A proline interrupts a strand at this binding site, presenting a nonpolar ring where most residues would offer a backbone hydrogen-bond donor. It belongs to the target, the non-heme iron oxygenase ferredoxin subunit of a Chloroflexota bacterium, which is paired here with a 67-residue minibinder. All structures and outcomes are computed rather than measured, so any gain, loss or retention of binding is a computational prediction.

Target sequence: MPFSRPACQEPDCVFVPIALVEDLPPGERLFVHIDEWDVVLFNLDGQIFALEDRCTHAGRPIGEGEIEDGVLTCPYHGSRFDVRTGAVVAPPATEPLLAFPVRVVDGLIALGLPAF

Starting binder: MIIIIYTRRRGNRVKIMRLEIDAERGYARVFLYDEKTREFVFVAEFKGDMEEVIRRALRKLFKVLKQ

A model of the two together, with the target as the first chain:
């Protein structure tokens, strides 16, 4: 069964503005470093998803991986993850990517982070 | 609070931007990373209502980046 690893539960997340929707059009991705987190945001068909930019197999950056049908492939060892949830789709990874809640309010993208 | 925003190309961080938000003092500052000097260069500061300030800062940041 696929499962996810949310970085925080939404009532407990601190939402931090990081970009405008107009600057992350469909098919594009954007990277953010804040505090201890490296995060990649994807715009899939008008919806924005955020995952830790760190493959759970070997810890390498994953955000430049190919995406096909909503599935991200790590370029180093070929682990595959569901972009919407971070769930593992194919080995060698065995744990989901950390997933960050995203809010879009009036065109402003806010990233949900664990409280400090 | 310091937020680094960037794109990637062939494994490298490119188009690196810095957004500094100080909600207690009521400002946001925007910087762009200059690859030649390897330093963040100040672009602008906005003061006022934090929601409006952040939007203005983000618009400025991405507008300057595209020039």
């Amino acid at each position: 069964m696929p499962f996810s690893r949310p970085a925080c539960q939404e009532p407990d997340c601190v939402f931090v503005p990081i970009a405008l929707v107009e600057d992350l059009p469909p098919g594009e991705r954007l990277f953010v470093h804040i505090d201890e987190w490296d995060v990649v945001l994807f715009n899939l068909d008008g919806q924005i998803f955020a995952l830790e930019d760190r493959c759970t197999h070997a810890g390498r950056p994953i955000g430049e991986g190919e995406i096909e049908d909503g599935v991200l492939t790590c370029p180093y060892h070929g682990s595959r993850f569901d972009v919407r949830t971070g769930a593992v789709v194919a080995p060698p990874a065995t744990e989901p990517l950390l997933a960050f809640p995203v809010r879009v309010v009036d065109g402003l993208i806010a990233l949900g982070l664990p409280a400090f | 609070m310091i937020i680094i925003i960037y794109t990637r190309r062939r494994g490298n961080r490119v188009k690196i931007m810095r957004l500094e938000i100080d909600a207690e003092r009521g400002y946001a500052r925007v910087f762009l990373y200059d690859e030649k000097t390897r330093e963040f260069v100040f672009v602008a500061e906005f003061k006022g209502d934090m929601e409006e300030v952040i939007r203005r800062a983000l618009r400025k940041l991405f507008k300057v980046l595209k020039q």

That proline, P17, lies in a nonpolar run of the target from V16 to L20, beside a strand spanning L30 to I34. The acidic D23 and D106 flank this surface. Initially, the binder's first strand pairs its I4 and Y6 with target H33 and F31, while its helix lays I54, L58 and F62 along the nonpolar run. Each variant is made from, and compared with, the best design so far.

## Variant 1: L58->V

The calculation strongly disfavors L58->V. Leucine in the binder's helix covers target I18, A19 and L20, whereas valine reaches only P17 and I18, and the binder moves. A shorter side chain probably cannot span this patch, and its beta branch also suits a helix poorly.

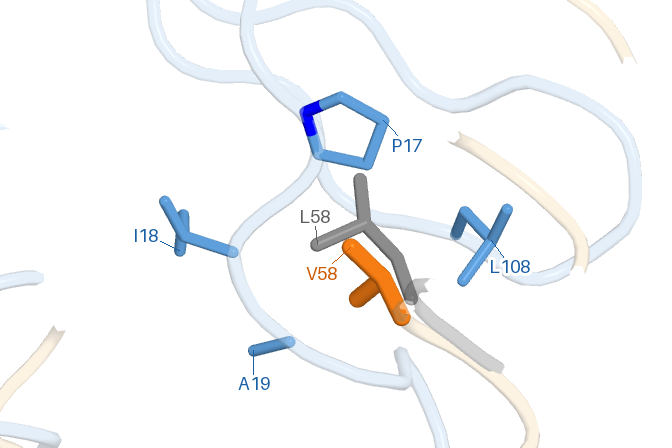
L58->V near target P17, I18, A19 and L108, with the old binder laid onto the new pose (old side chain gray, new orange, target residues blue). In every panel, a dashed line is a polar contact in that particular model; some don't hold up in repeat predictions, and the text doesn't count them.

## Variant 2: R55->K

R55->K is disfavored by the calculation. The helical arginine hydrogen-bonds to the target backbone at V105 and D106 and rests against D106 and L108. Lysine retains only the L108 contact. Positive charge alone evidently does not reproduce the fit of arginine in this setting.

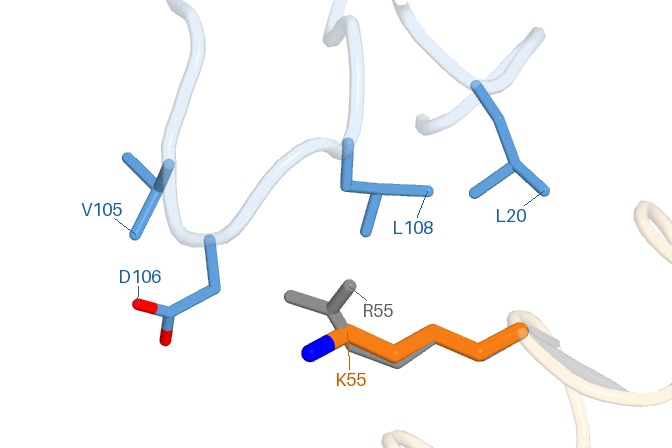
R55->K beside target L20, V105, D106 and L108.

## Variant 3: I4->F and R8->V

Together, I4->F and R8->V are disfavored. The binder's first strand shifts, and position 4 trades its backbone pairing with target H33 for packing on V16 and P17. Valine at position 8 meets target L30, giving up arginine's contacts with F31 and E64 and its salt bridge to D53. Either mutation could be responsible.

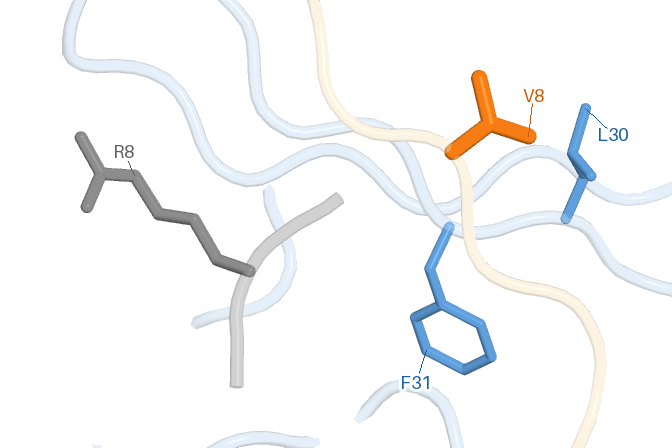
R8->V near target L30 and F31, with the old binder laid onto the new pose.

## Variant 4: F62->Q

F62->Q is strongly disfavored by the calculation. Phenylalanine, late in the binder's helix, lies against target A19, D23 and L30. Glutamine instead forms hydrogen bonds to E22 and D23. Such bonds compete with water and probably repay little of the lost nonpolar burial.

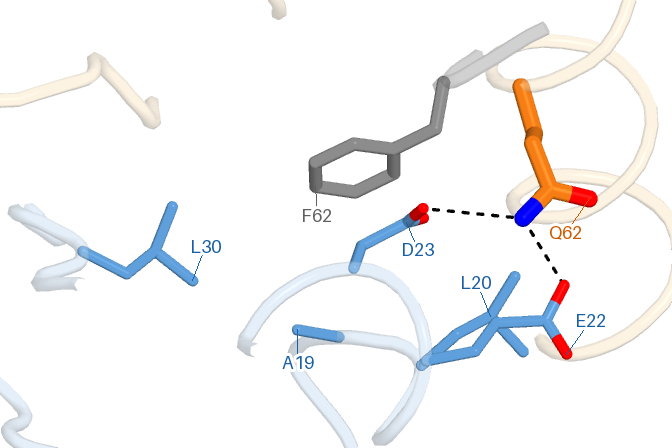
F62->Q among target A19, L20, E22, D23 and L30.

## Variant 5: L19->D

The calculation weighs heavily against L19->D. This leucine, on the binder's second strand, only grazes target P17, and aspartate makes no lasting contact, yet the pose changes. So small a contact cannot explain the result. The charge may disturb the binder's own core.

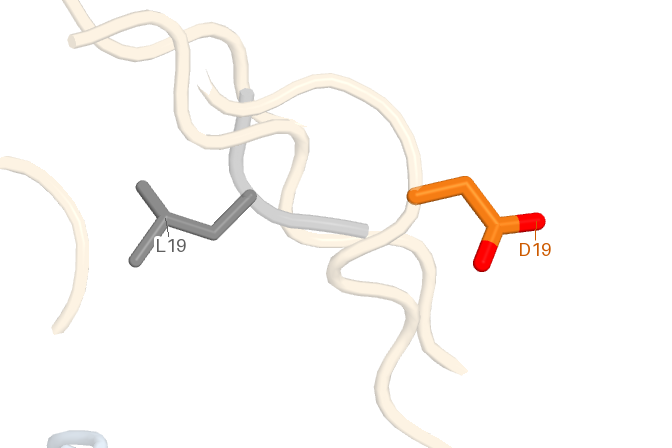
L19->D with the old binder laid onto the new pose and no target residue near enough to draw.

## Variant 6: L58->R

With L58->R, the variant is disfavored. Of leucine's three target partners, arginine keeps only A19, and the binder settles differently, pairing its I5 with target H33. A flexible, charged side chain seems a poor cover for the hydrophobic I18 and L20.

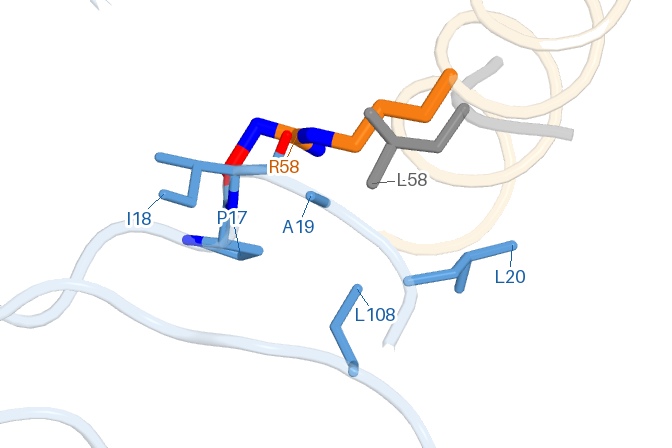
L58->R facing target P17, I18, A19, L20 and L108.

## Variant 7: I3->L

I3->L leaves the calculation indifferent and is not retained. Near the start of the binder's first strand, leucine keeps target I18 and I34 and exchanges V16 for V32. This nonpolar surface appears to accept either isomer.

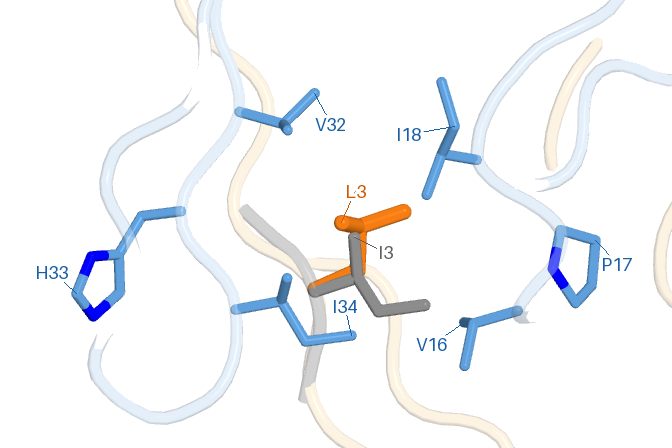
I3->L beside target V16, I18, V32 and I34.

## Variant 8: L58->M and F62->W

The pair L58->M and F62->W is strongly disfavored. Methionine contacts target P17 and I18 but leaves A19 and L20. Tryptophan covers I18 to L20 and D23 and hydrogen-bonds to the I18 backbone, but loses L30. The bulkier ring may displace the helix, since the pose shifts, although the two effects cannot be separated.

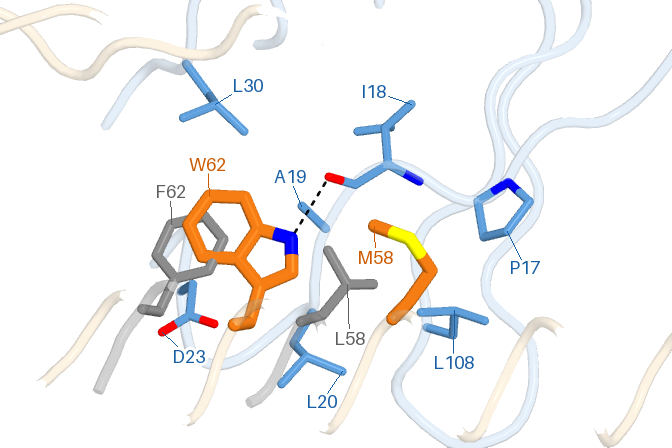
L58->M and F62->W among target P17, I18, A19, L20, D23, L30 and L108.

## Variant 9: L58->A

L58->A is heavily disfavored by the calculation. The binder repositions, leaving alanine against target P17 and L108 and away from all three of leucine's partners. Alanine suits helices well, so insufficient nonpolar bulk is the likelier cause, as with valine.

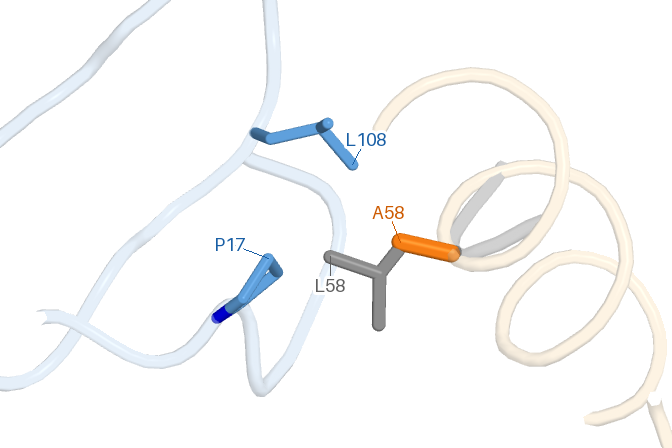
L58->A near target P17 and L108, with the old binder laid onto the new pose.

## Variant 10: Y6->D and L58->F

The calculation strongly disfavors combining Y6->D with L58->F. No reliable binding arrangement emerges, so new contacts cannot be assigned. Tyrosine had paired with the backbone of target F31 and rested on F31 and V32, a surface ill suited to a carboxylate. This variant alone cannot apportion the loss.

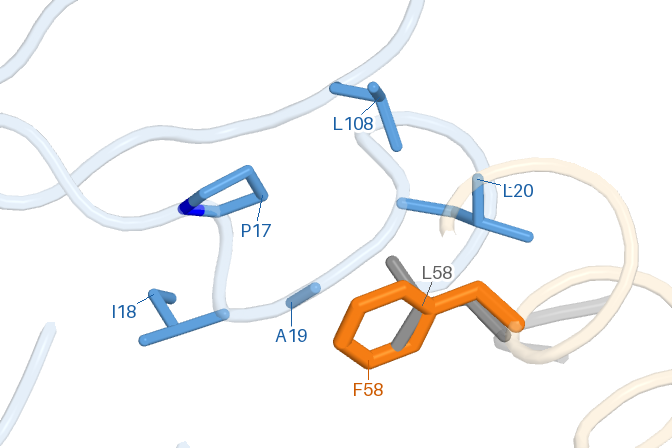
L58->F with target P17, I18, A19, L20 and L108.

## Variant 11: E51->L and L58->F

E51->L with L58->F is favored by the calculation, and both are carried forward. Leucine removes a negative charge from beside target D106 and lightly touches D106 and L108. Phenylalanine keeps target I18, A19 and L20 while adding P17 and L108. Relieved repulsion and broader burial are both plausible contributors. The ring can clearly be accommodated, which casts suspicion on Y6->D in the previous variant.

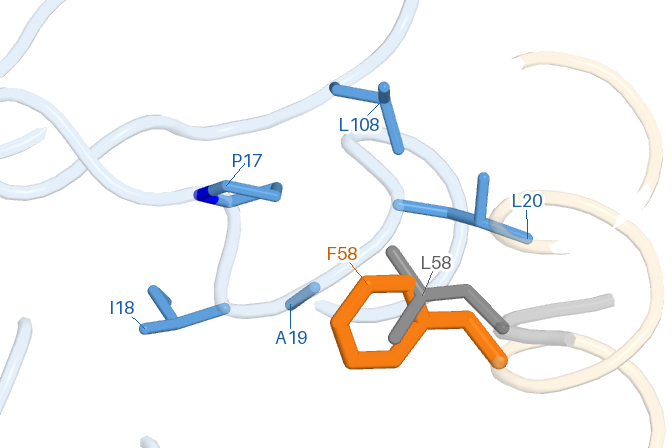
L58->F against target P17, I18, A19, L20 and L108.

## Variant 12: I54->L

The calculation favors I54->L, which joins the best design so far. Isoleucine contacts target P17 and L108, leucine only P17, while the binder's L51 now packs against D106. These contacts do not readily explain the gain, though leucine's greater helix propensity may contribute.

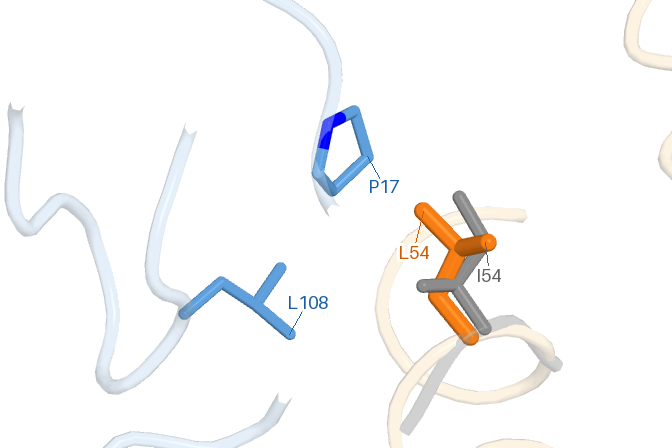
I54->L next to target P17 and L108.

## Variant 13: I5->D

I5->D is favored and is kept. Isoleucine only brushes target I18, L30, F31 and V32, whereas aspartate pairs through its backbone with H33. The binder's first strand slips by one residue, so that its I2 meets target V16 and its I4 covers I18 and V32, while I3 leaves I18 and I34. Because neighboring strand residues point opposite ways, aspartate may promote a register that turns its charge away from the nonpolar surface. The pairing alone is not enough, since it also appears with L58->R.

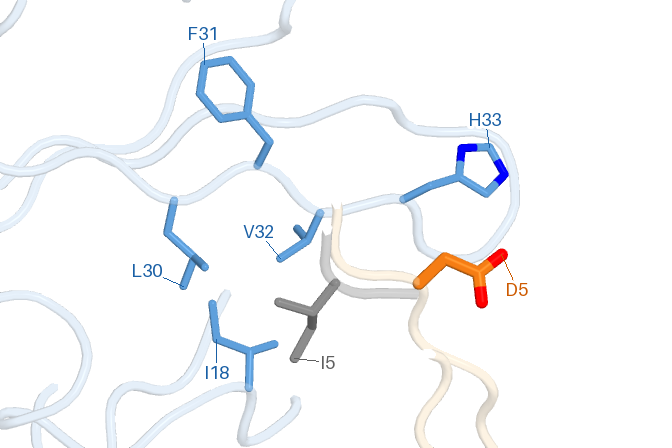
I5->D alongside target I18, L30, F31, V32 and H33.

## Variant 14: L54->M and R59->L

L54->M with R59->L is neither favored nor disfavored, and neither mutation is kept. Methionine rests on target P17 as leucine does. Position 59 contacts target L20 more fully, but the binder's R55 leaves L20 and its L51 leaves L108. Gains and losses along the helix may cancel.

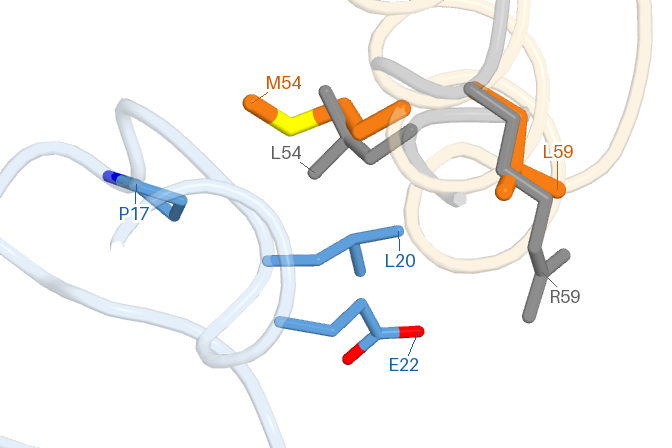
L54->M and R59->L near target P17, L20 and E22.

## Variant 15: R55->L

The calculation is neutral toward R55->L, so arginine stays. Its packing on target L20 and hydrogen bond to the D106 backbone give way to glancing contacts with L20 and L108. The bond therefore appears dispensable in this design. Lysine's earlier penalty may reflect the different background, or a charge placed without arginine's hydrogen bonds.

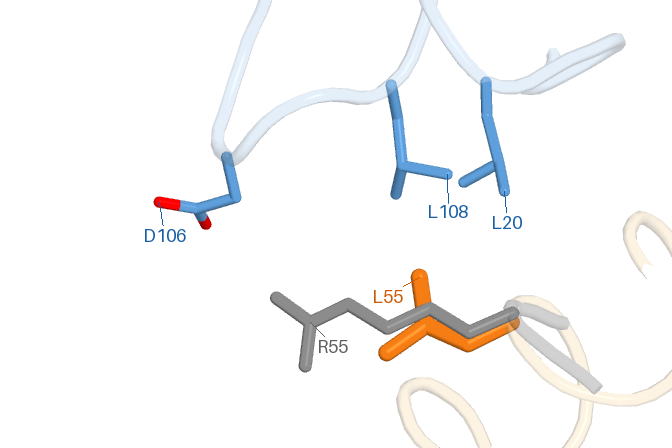
R55->L beside target L20, D106 and L108.

## Variant 16: I21->M

I21->M makes no appreciable difference to the calculation and is set aside. From the binder's second strand, isoleucine skims target P17, and methionine skims V16 as well. Both seem too peripheral to bury much surface.

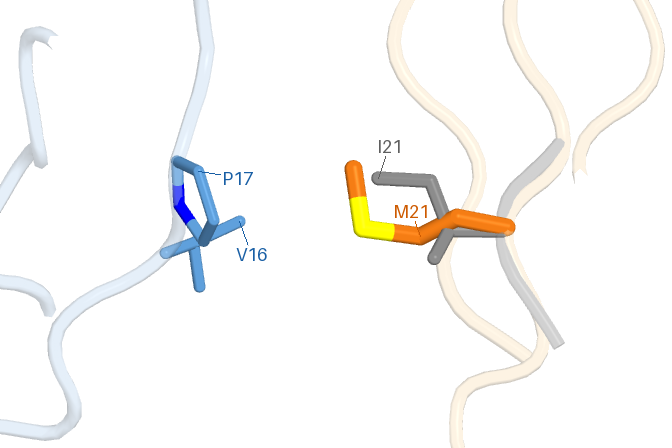
I21->M near target V16 and P17.

## Variant 17: L51->V

For L51->V the calculation shows no preference, and leucine remains. The shorter valine loses target L108 and finds no stable partner. Packing here thus seems minor, and any benefit of replacing the original glutamate more likely comes from removing its charge.

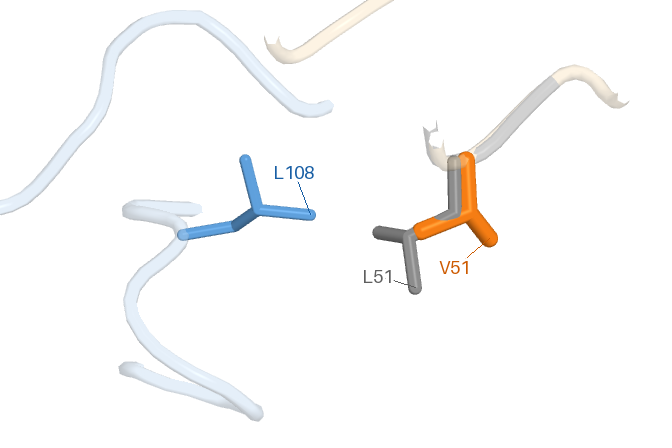
L51->V near target L108.

## Variant 18: R59->V

R59->V is also neutral and is not adopted. Arginine and valine each make only a marginal contact with target L20. That such different side chains are interchangeable suggests this helical position lies at the rim of the interface.

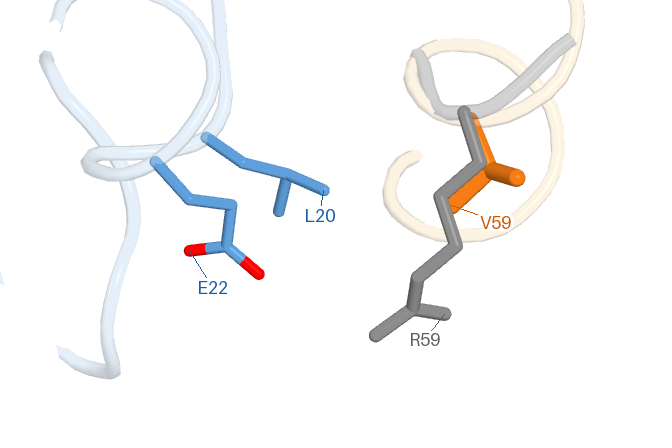
R59->V beside target L20 and E22.

## Variant 19: Y6->H and K66->R

Y6->H with K66->R leaves predicted binding essentially unchanged, and the pair is not kept. Like tyrosine in the shifted strand, histidine hydrogen-bonds to the backbone of target I18 and contacts V32, though it no longer packs on I18. Arginine preserves lysine's bond to the target D23 backbone and rests on D23, but loses the salt bridge to E28. Meanwhile the binder's R59 gains one with target E22, perhaps compensating.

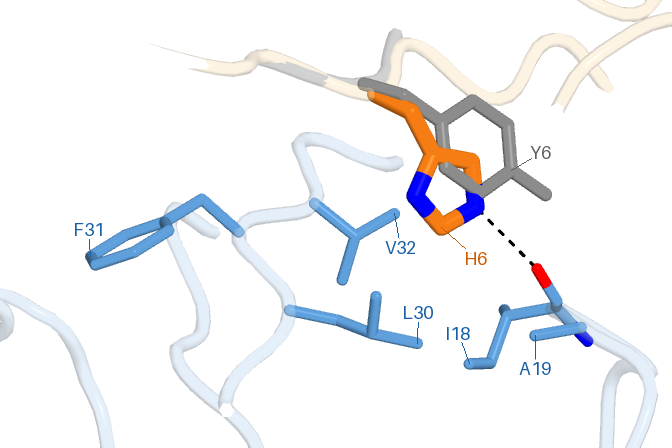
Y6->H among target I18, A19, L30, F31 and V32.

## The resulting design

The best design overall is variant 13, carrying I5->D, E51->L, I54->L and L58->F. The calculation strongly favors it over the starting binder, and its interface is predicted with confidence.

Final binder: MIIIDYTRRRGNRVKIMRLEIDAERGYARVFLYDEKTREFVFVAEFKGDMLEVLRRAFRKLFKVLKQ

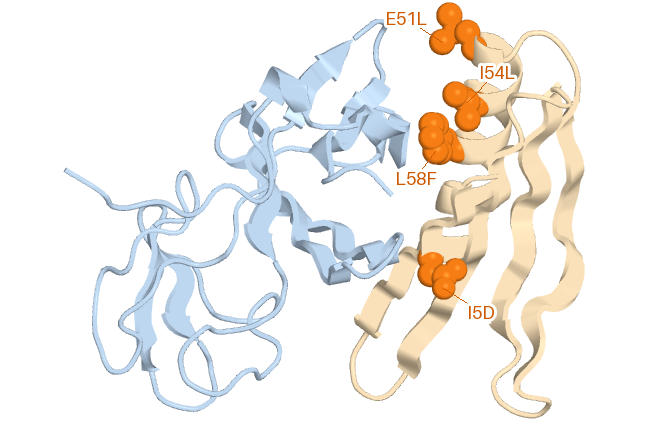
The whole final complex, with the target pale blue, the binder pale orange and side chains that differ from the start as orange spheres.

The predictions favor a binder that covers the target's nonpolar strand from P17 to L20 with large hydrophobic side chains on a helix. Phenylalanine at binder position 58 spans that stretch and reaches target L108, and a second at 62 covers A19, D23 and L30. Leucine is preferred to isoleucine at 54, over target P17, and an uncharged residue appears suitable at 51, near target D106.

They also favor a paired strand, with binder D5 and T7 bonded through their backbones to target H33 and F31. This register places binder I2 and I4 on the target's V16, I18, V32 and I34, and lets a hydrogen-bonding ring at position 6 reach the I18 backbone. At the periphery, binder K66 engages target D23 and E28, while positions 21, 55 and 59 tolerate the nonpolar replacements tried in the final design.

The calculations argue against small or charged side chains at binder position 58, glutamine at 62 and aspartate at 19. Aspartate at 6 and the pairing of methionine at 58 with tryptophan at 62 also appear best avoided, though these were examined only in double mutants.